Scientist: The target is an acyltransferase from Silicimonas algicola, possibly one domain of it.

Target sequence: MLRSYGAKIGRSVQTYGHFFRGVPHGLELGDGVRIMKGALLSVDNIASSLTIGRDCYINRNTTIDCHVGIHVGERVAIGPNVYIGDFDHGPMAGSGRSMYGRKGEVIIEEDVWIGANATILRGVTIGVGATVGAGSVVTKNVDAGDMVAGNPARRIHDS

Starting minibinder: SMSKKVEAVIEKLEALQKEVSDILVTILNMIVQAKQSKGKNAKKIEKKLSKAFKELMKVYKAIDKVGHKMQEILEEVLEEEAEQ

Modelled complex:
């Protein structure tokens, strides 16, 4: 169904219920991608681009909220209840928010592992083979091969 | 107040940009349909729709640009009002 609306969906993609909201033309899923129950991939507008490379695993109830560009490489494992977003709403008077806020592409390179309940914020690049500990809030880039944890996430040296 | 007037403009631009985006999505769906069609005019229709899409995308981008400029203005006005 999504392919007939312009999404690029690879072979052997597995999904467990409804997983997509928004503009299908901005969605690309590589071969063998698995999207577990309750996960939501959102492509907000005609200019947004969400790409997920082959053999990625997106666990239960994870949200990927794309307003600009979120690009996930190959063989990335994303744990349950993770939030990935590339956008902050602009401030307005009082508690209001506008759509003209700060934007920043999120790039998650191949072979990255993201633990359960992590938050990945706008403009972050997570380098090849890095590990993000469960419950972490990643506000800055993570170097390839590094392991980070905490809120805000910081490099944990070892392993 | 000035901040309220700027916010009103931003809200109108948001609504306008959303409507333009909806039209762009609709045209894109029509292009996909035309590509799948066996009708005599399918290729001609696809080309005309693609041209319309490109022109309207320019409008979308222009609205977006103005919206960001208005947001910058709002932030300056809010800062000035807070200093009073």

Colleague: All structures and binding effects here are computed, not measured, and could be mistaken.

Scientist: Are the binder substitutions Glu7 to Gly, Leu24 to Tyr and Tyr60 to Phe likely to harm binding?

Colleague: Yes, likely harmful, so the starting design remains our reference, the best so far. No reliable pose emerges. Phe60 lacks the hydroxyl that presumably bonds to target Asn45, and Tyr24 may crowd target Ile46.

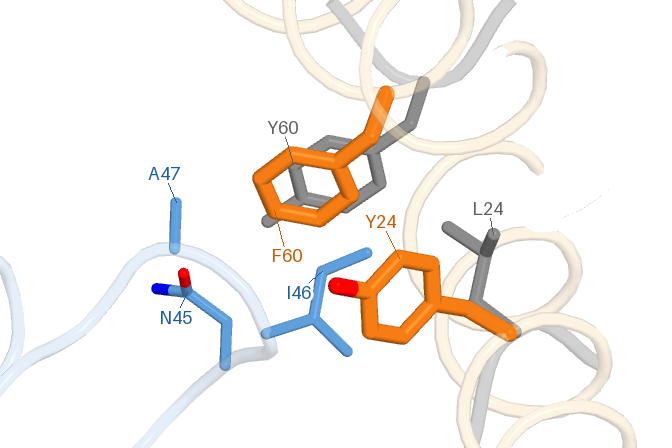
Tyr60 to Phe and Leu24 to Tyr near target Asn45, Ile46 and Ala47, with old side chains gray, new ones orange and target residues blue. Each close-up shows one of several predicted models, with close polar atoms joined by dashes; the description keeps to bonds found in a majority of the models.

Scientist: What's your best estimate for Glu14 to Asp, Leu28 to Phe and Tyr60 to His?

Colleague: Much weaker binding, by this estimate, with no dependable placement. Glu14 hydrogen-bonds to the backbone of target Met99, which the shorter Asp may not reach. The contacts with target His25 and Asn45 are also at risk.

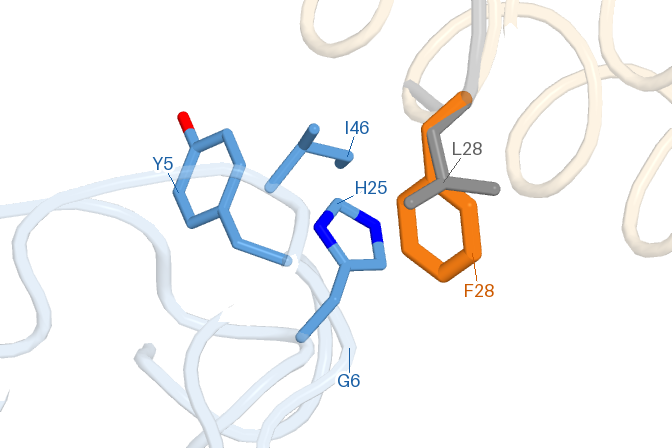
Leu28 to Phe, overlaid on the reference pose, near target His25 and Ile46.

Scientist: Does Leu13 to Ile, Gln17 to Tyr and Asn29 to Ala gain or lose affinity?

Colleague: It loses heavily in the prediction, and its position is uncertain. Leu13 and Gln17 hydrogen-bond to target Tyr100, and a bulky ring at 17 may not fit there.

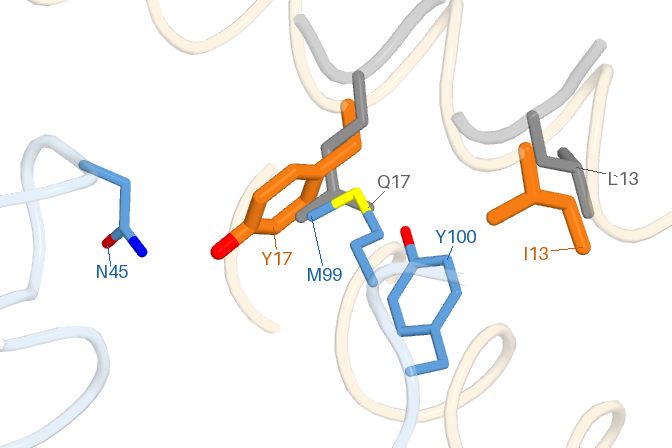
Gln17 to Tyr and Leu13 to Ile near target Met99 and Tyr100.

Scientist: What's the likely effect of Ser21 to Asn, His68 to Tyr and Lys69 to Gln?

Colleague: Likely a large gain, making this the reference. Ser21 only grazes the target, whereas the longer Asn meets target Asn45 and hydrogen-bonds to Ile46's backbone. Tyr68 keeps histidine's contact with target Tyr100 and adds a bond to Gly101's backbone. Gln69 makes no lasting contact. Exposed loop backbone plausibly rewards polar groups that reach it, though the credit can't be divided.

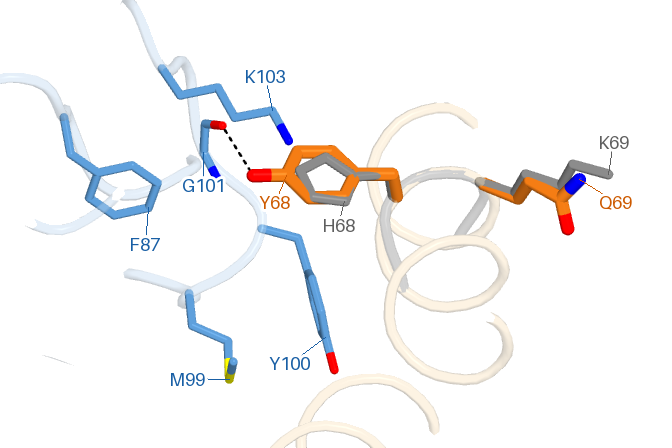
His68 to Tyr and Lys69 to Gln, with target Tyr100 and Gly101.

Scientist: Report the expected outcome of Glu7 to Ala, Asn29 to Pro and Met70 to Val.

Colleague: Likely comparable to the reference, which stays. Ala7 gives up a bond to target Ala93's backbone but still touches Met92, suggesting that bond is dispensable. Neither Pro29 nor Val70 holds a contact.

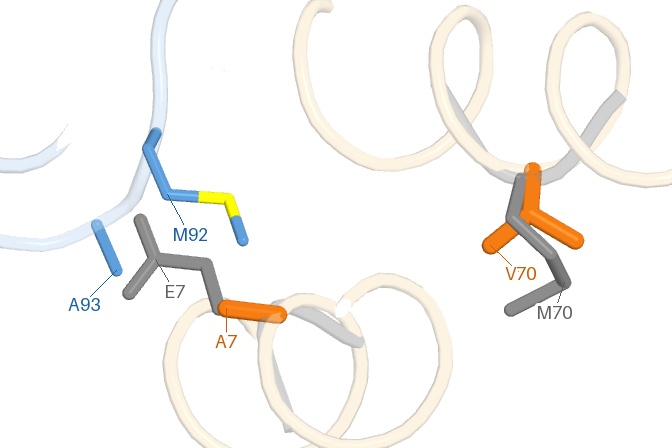
Glu7 to Ala and Met70 to Val, with target Met92 and Ala93.

Scientist: Are Glu7 to Val, Asp64 to Tyr and Gln71 to Phe likely to hurt?

Colleague: Yes, likely harmful. Tyr64 gains packing on target Tyr100 and Lys103, but Val7 leaves target Met92, and Phe71 cannot make glutamine's hydrogen bonds to target Ser98 and Pro91's backbone. Binder Tyr68 also loses its bond. Extra bulk seems a poor trade for these polar links.

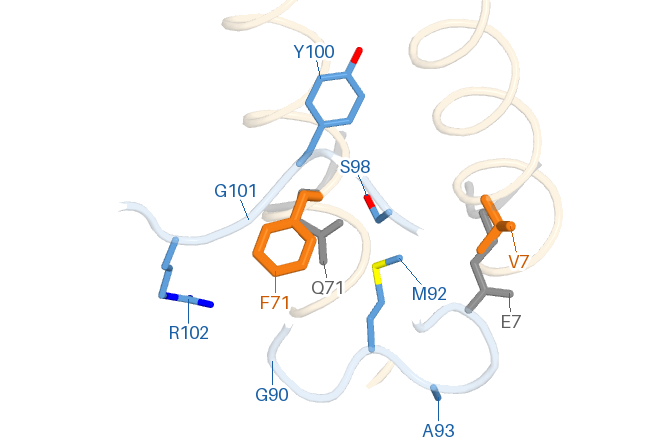
Gln71 to Phe and Glu7 to Val, with target Met92, Ser98, Gly101 and Arg102.

Scientist: Would you estimate that Ile10 to Val, Asp64 to Glu and Met70 to Val strengthen, weaken or preserve binding?

Colleague: They preserve it, by this estimate, and aren't adopted. Val10 touches target Met92 as well as Tyr100, and the longer Glu64 forms a salt bridge with target Lys103, without evident net benefit.

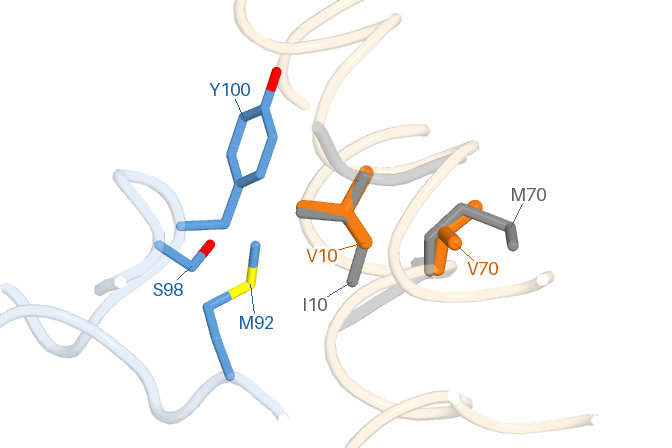
Ile10 to Val and Met70 to Val, with target Met92 and Tyr100.

Scientist: Does affinity rise or fall with Glu11 to Leu, Gly67 to Val and Glu75 to Asp?

Colleague: Predicted affinity falls sharply, and no convincing pose remains. Gly67 lies beside target Tyr100, where a side chain might collide. Asp75 also shortens the residue resting on target Pro91.

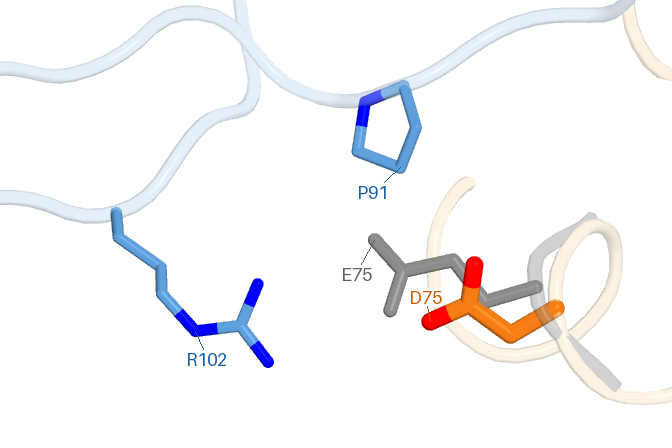
Glu75 to Asp, overlaid on the reference pose, near target Pro91 and Arg102.

Scientist: What's likely to follow from Leu24 to Glu, Leu28 to Ile and Phe53 to Ile?

Colleague: Likely a large loss, with no trustworthy pose. The original residues all surround target Ile46. Putting a charge against that greasy side chain while reshaping its neighbors probably spoils the hydrophobic fit.

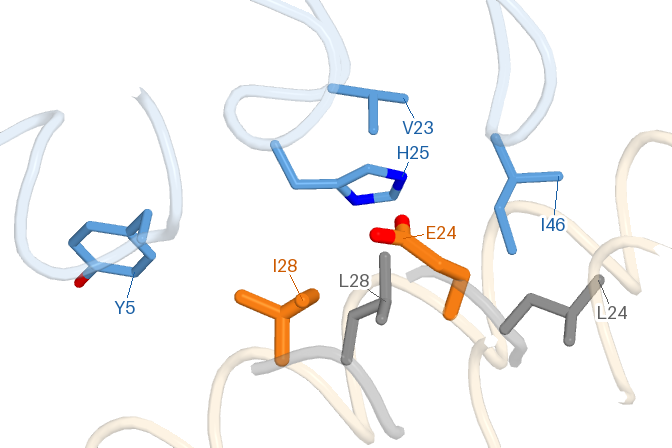
Leu24 to Glu and Leu28 to Ile near target His25 and Ile46.

Scientist: Give the expected outcome of Val25 to Met, Gly67 to Val and Tyr68 to Val.

Colleague: Likely badly impaired, with the placement unresolved. Val25 sits against target Val23, where Met may be too long. Val68 removes the ring lying on target Tyr100 and Gly101, and Val67 may again intrude.

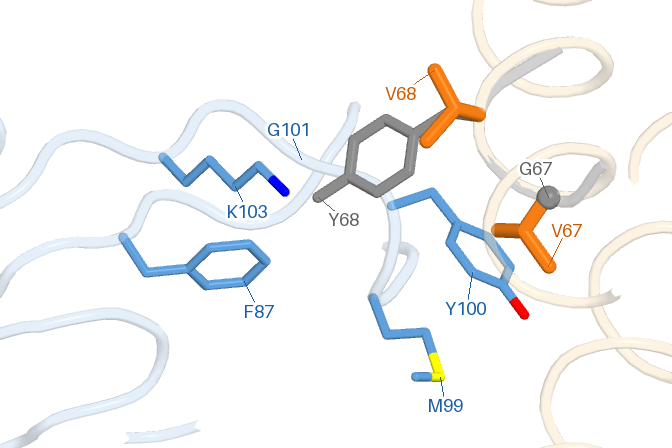
Tyr68 to Val and Gly67 to Val, overlaid on the reference pose, near target Tyr100 and Gly101.

Scientist: Are Glu7 to Ala, Met70 to Val and Val77 to Ala likely to be harmful?

Colleague: No, likely beneficial, and this becomes the reference. Ala7 keeps target Met92, binder Ile10 joins it, and binder Met57 reaches target Ala47. Yet the first two substitutions appeared in a neutral design, and position 77 has no stable contact, so the contacts don't really explain the gain.

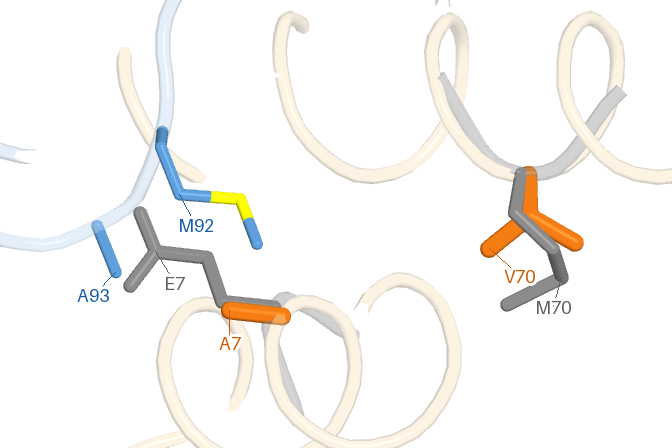
Glu7 to Ala and Met70 to Val, with target Met92 and Ala93.

Scientist: What's your estimate for Ala7 to Ile, Tyr68 to Glu and Gln71 to Leu?

Colleague: Binding weakens greatly, by this estimate. Ile7 still meets target Met92. Glu68 keeps the bond to target Gly101 but loses packing there and on Lys103, while nonpolar Leu71 forfeits the bonds to target Pro91 and Ser98. This loop appears to want both ring packing and polar partners.

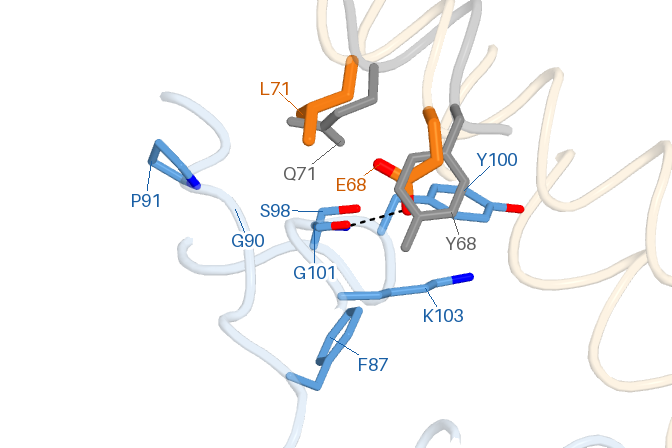
Tyr68 to Glu and Gln71 to Leu near target Pro91, Ser98, Tyr100 and Gly101.

Scientist: Is affinity gained or lost with Ile10 to Val, Leu28 to Tyr and Asn29 to Pro?

Colleague: Gained, as predicted, giving a new reference. Val10 keeps its contacts. Tyr28 stays on target His25 and trades Ile46 for Gly6, Pro29 settles against target Tyr5, and binder Val25 now reaches Ile46. The broad ring may cover this helical patch better, though it isn't tested alone.

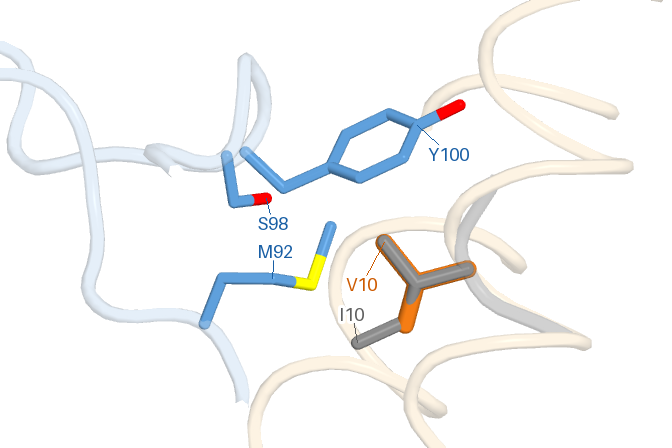
Ile10 to Val between target Met92 and Tyr100.

Scientist: What's the likely effect of Ser3 to Ile, Phe53 to Leu and Gly67 to Phe?

Colleague: Likely a severe loss, without a credible pose. Ser3 is peripheral, but Leu53 removes a ring spanning target His25 and Ile46, and Phe67 may crowd target Tyr100.

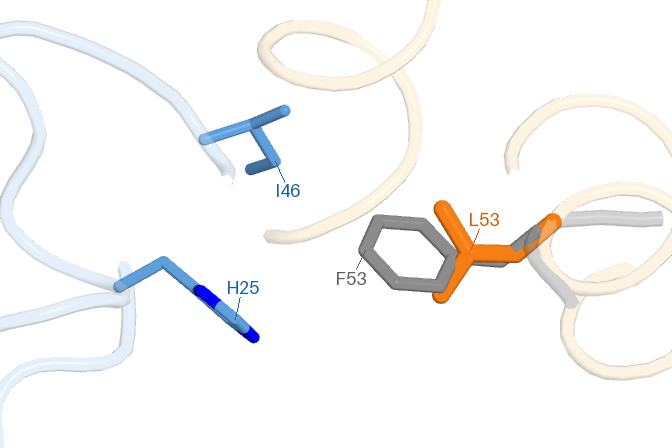
Phe53 to Leu, overlaid on the reference pose, near target His25 and Ile46.

Scientist: Report the expected result of Tyr28 to His, Phe53 to Tyr and Asp64 to Val.

Colleague: Likely far below the reference. The smaller His28 loses target Gly6, Tyr53 only brushes target His25 and Ile46, and uncharged Val64 drops the salt bridge that Asp64 now makes with target Lys103. Each could contribute.

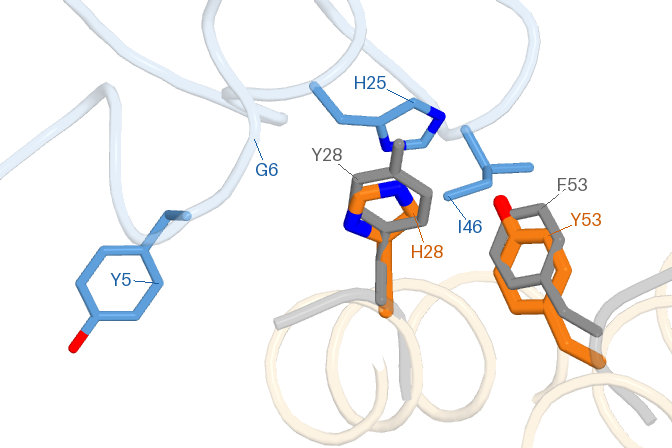
Tyr28 to His and Phe53 to Tyr near target Gly6, His25 and Ile46.

Scientist: Are Lys4 to Met, Glu14 to Leu and Tyr28 to Asn likely to damage binding?

Colleague: Yes, likely very harmful. Position 4 is marginal. Leu14 still lies against target Met99 and Tyr100 but loses the hydrogen bonds to them. Asn28 gains a bond to target Tyr5's backbone while losing Gly6, apparently too little compensation.

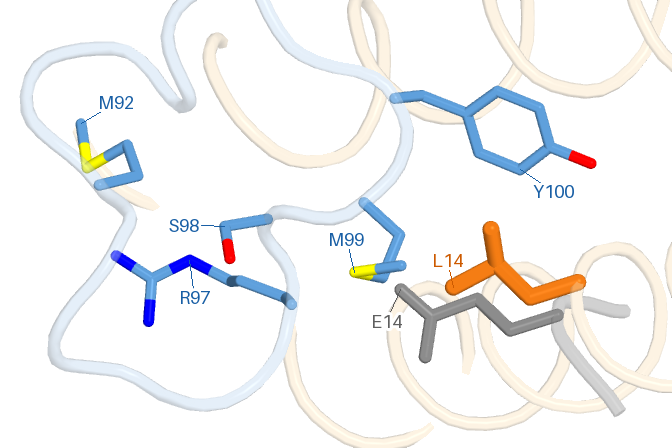
Glu14 to Leu near target Ser98, Met99 and Tyr100.

Scientist: How do you estimate Val25 to Trp, Tyr28 to Gln and Gln71 to Tyr affect binding?

Colleague: They weaken it drastically, by this estimate, leaving the pose undetermined. Trp25 may be too large beside target Val23 and Ile46, Gln28 removes the ring from target His25, and Tyr71 replaces the amide bonded to target Pro91 and Ser98.

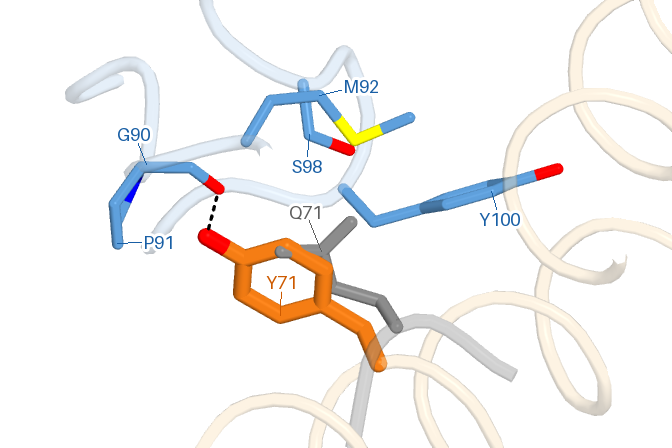
Gln71 to Tyr near target Pro91, Ser98 and Tyr100.

Scientist: Does Lys4 to Gly, Pro29 to Gln and Tyr68 to Met gain or lose affinity?

Colleague: It is predicted to lose affinity. Gly4 makes no lasting contact, and Gln29 adds a bond to target Tyr5's backbone. But Met68 retains only target Tyr100, losing Gly101 and Lys103, which probably outweighs that addition.

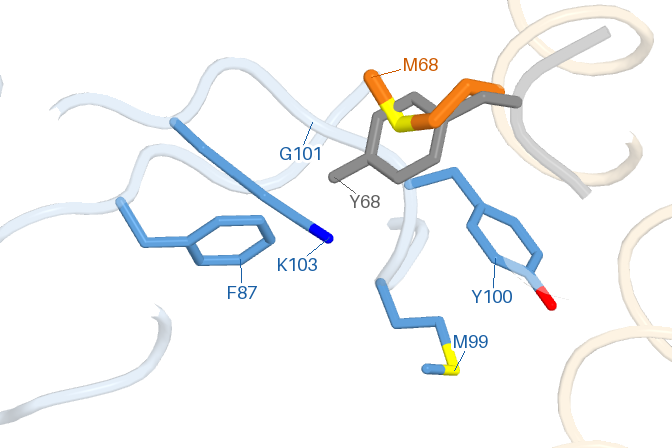
Tyr68 to Met near target Tyr100, Gly101 and Lys103.

Scientist: Which design comes out best, and what does this target want?

Colleague: The one completed by Ile10 to Val, Leu28 to Tyr and Asn29 to Pro, predicted to bind far better than the start. It also carries Ala7, Asn21, Tyr68, Gln69, Val70 and Ala77.

Final sequence: SMSKKVAAVVEKLEALQKEVNDILVTIYPMIVQAKQSKGKNAKKIEKKLSKAFKELMKVYKAIDKVGYQVQEILEEALEEEAEQ

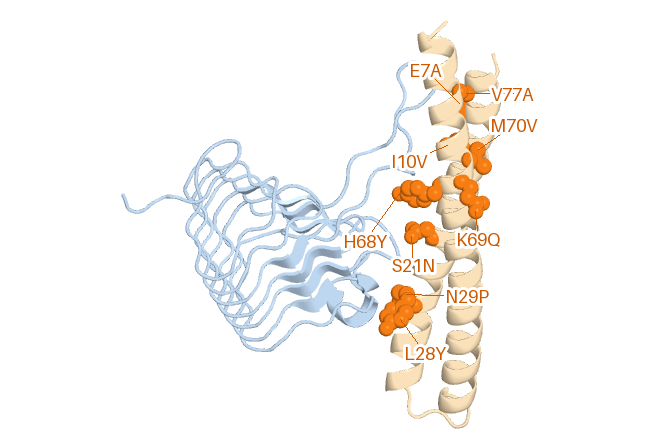
The final complex, with the target pale blue, the binder pale orange and side chains that differ from the start as orange spheres.

Around target Ile46, the predictions favor hydrophobic binder residues Leu24, Val25, Phe53 and Met57, edged by hydrogen bonds from Asn21 and Tyr60, with Tyr28's ring on target His25. Along the target loop from Pro91 to Lys103, they favor polar binder residues Glu14, Gln17 and Gln71, aromatic Tyr68 and perhaps an acid at 64. Compact nonpolar residues at binder positions 7 and 10 suit target Met92.

They disfavor charge at binder position 24, bulk at 25 or 67, smaller replacements for the rings at 28, 53 and 68, and nonpolar replacements at 14 or 71. Since every design combines substitutions, each preference remains an inference.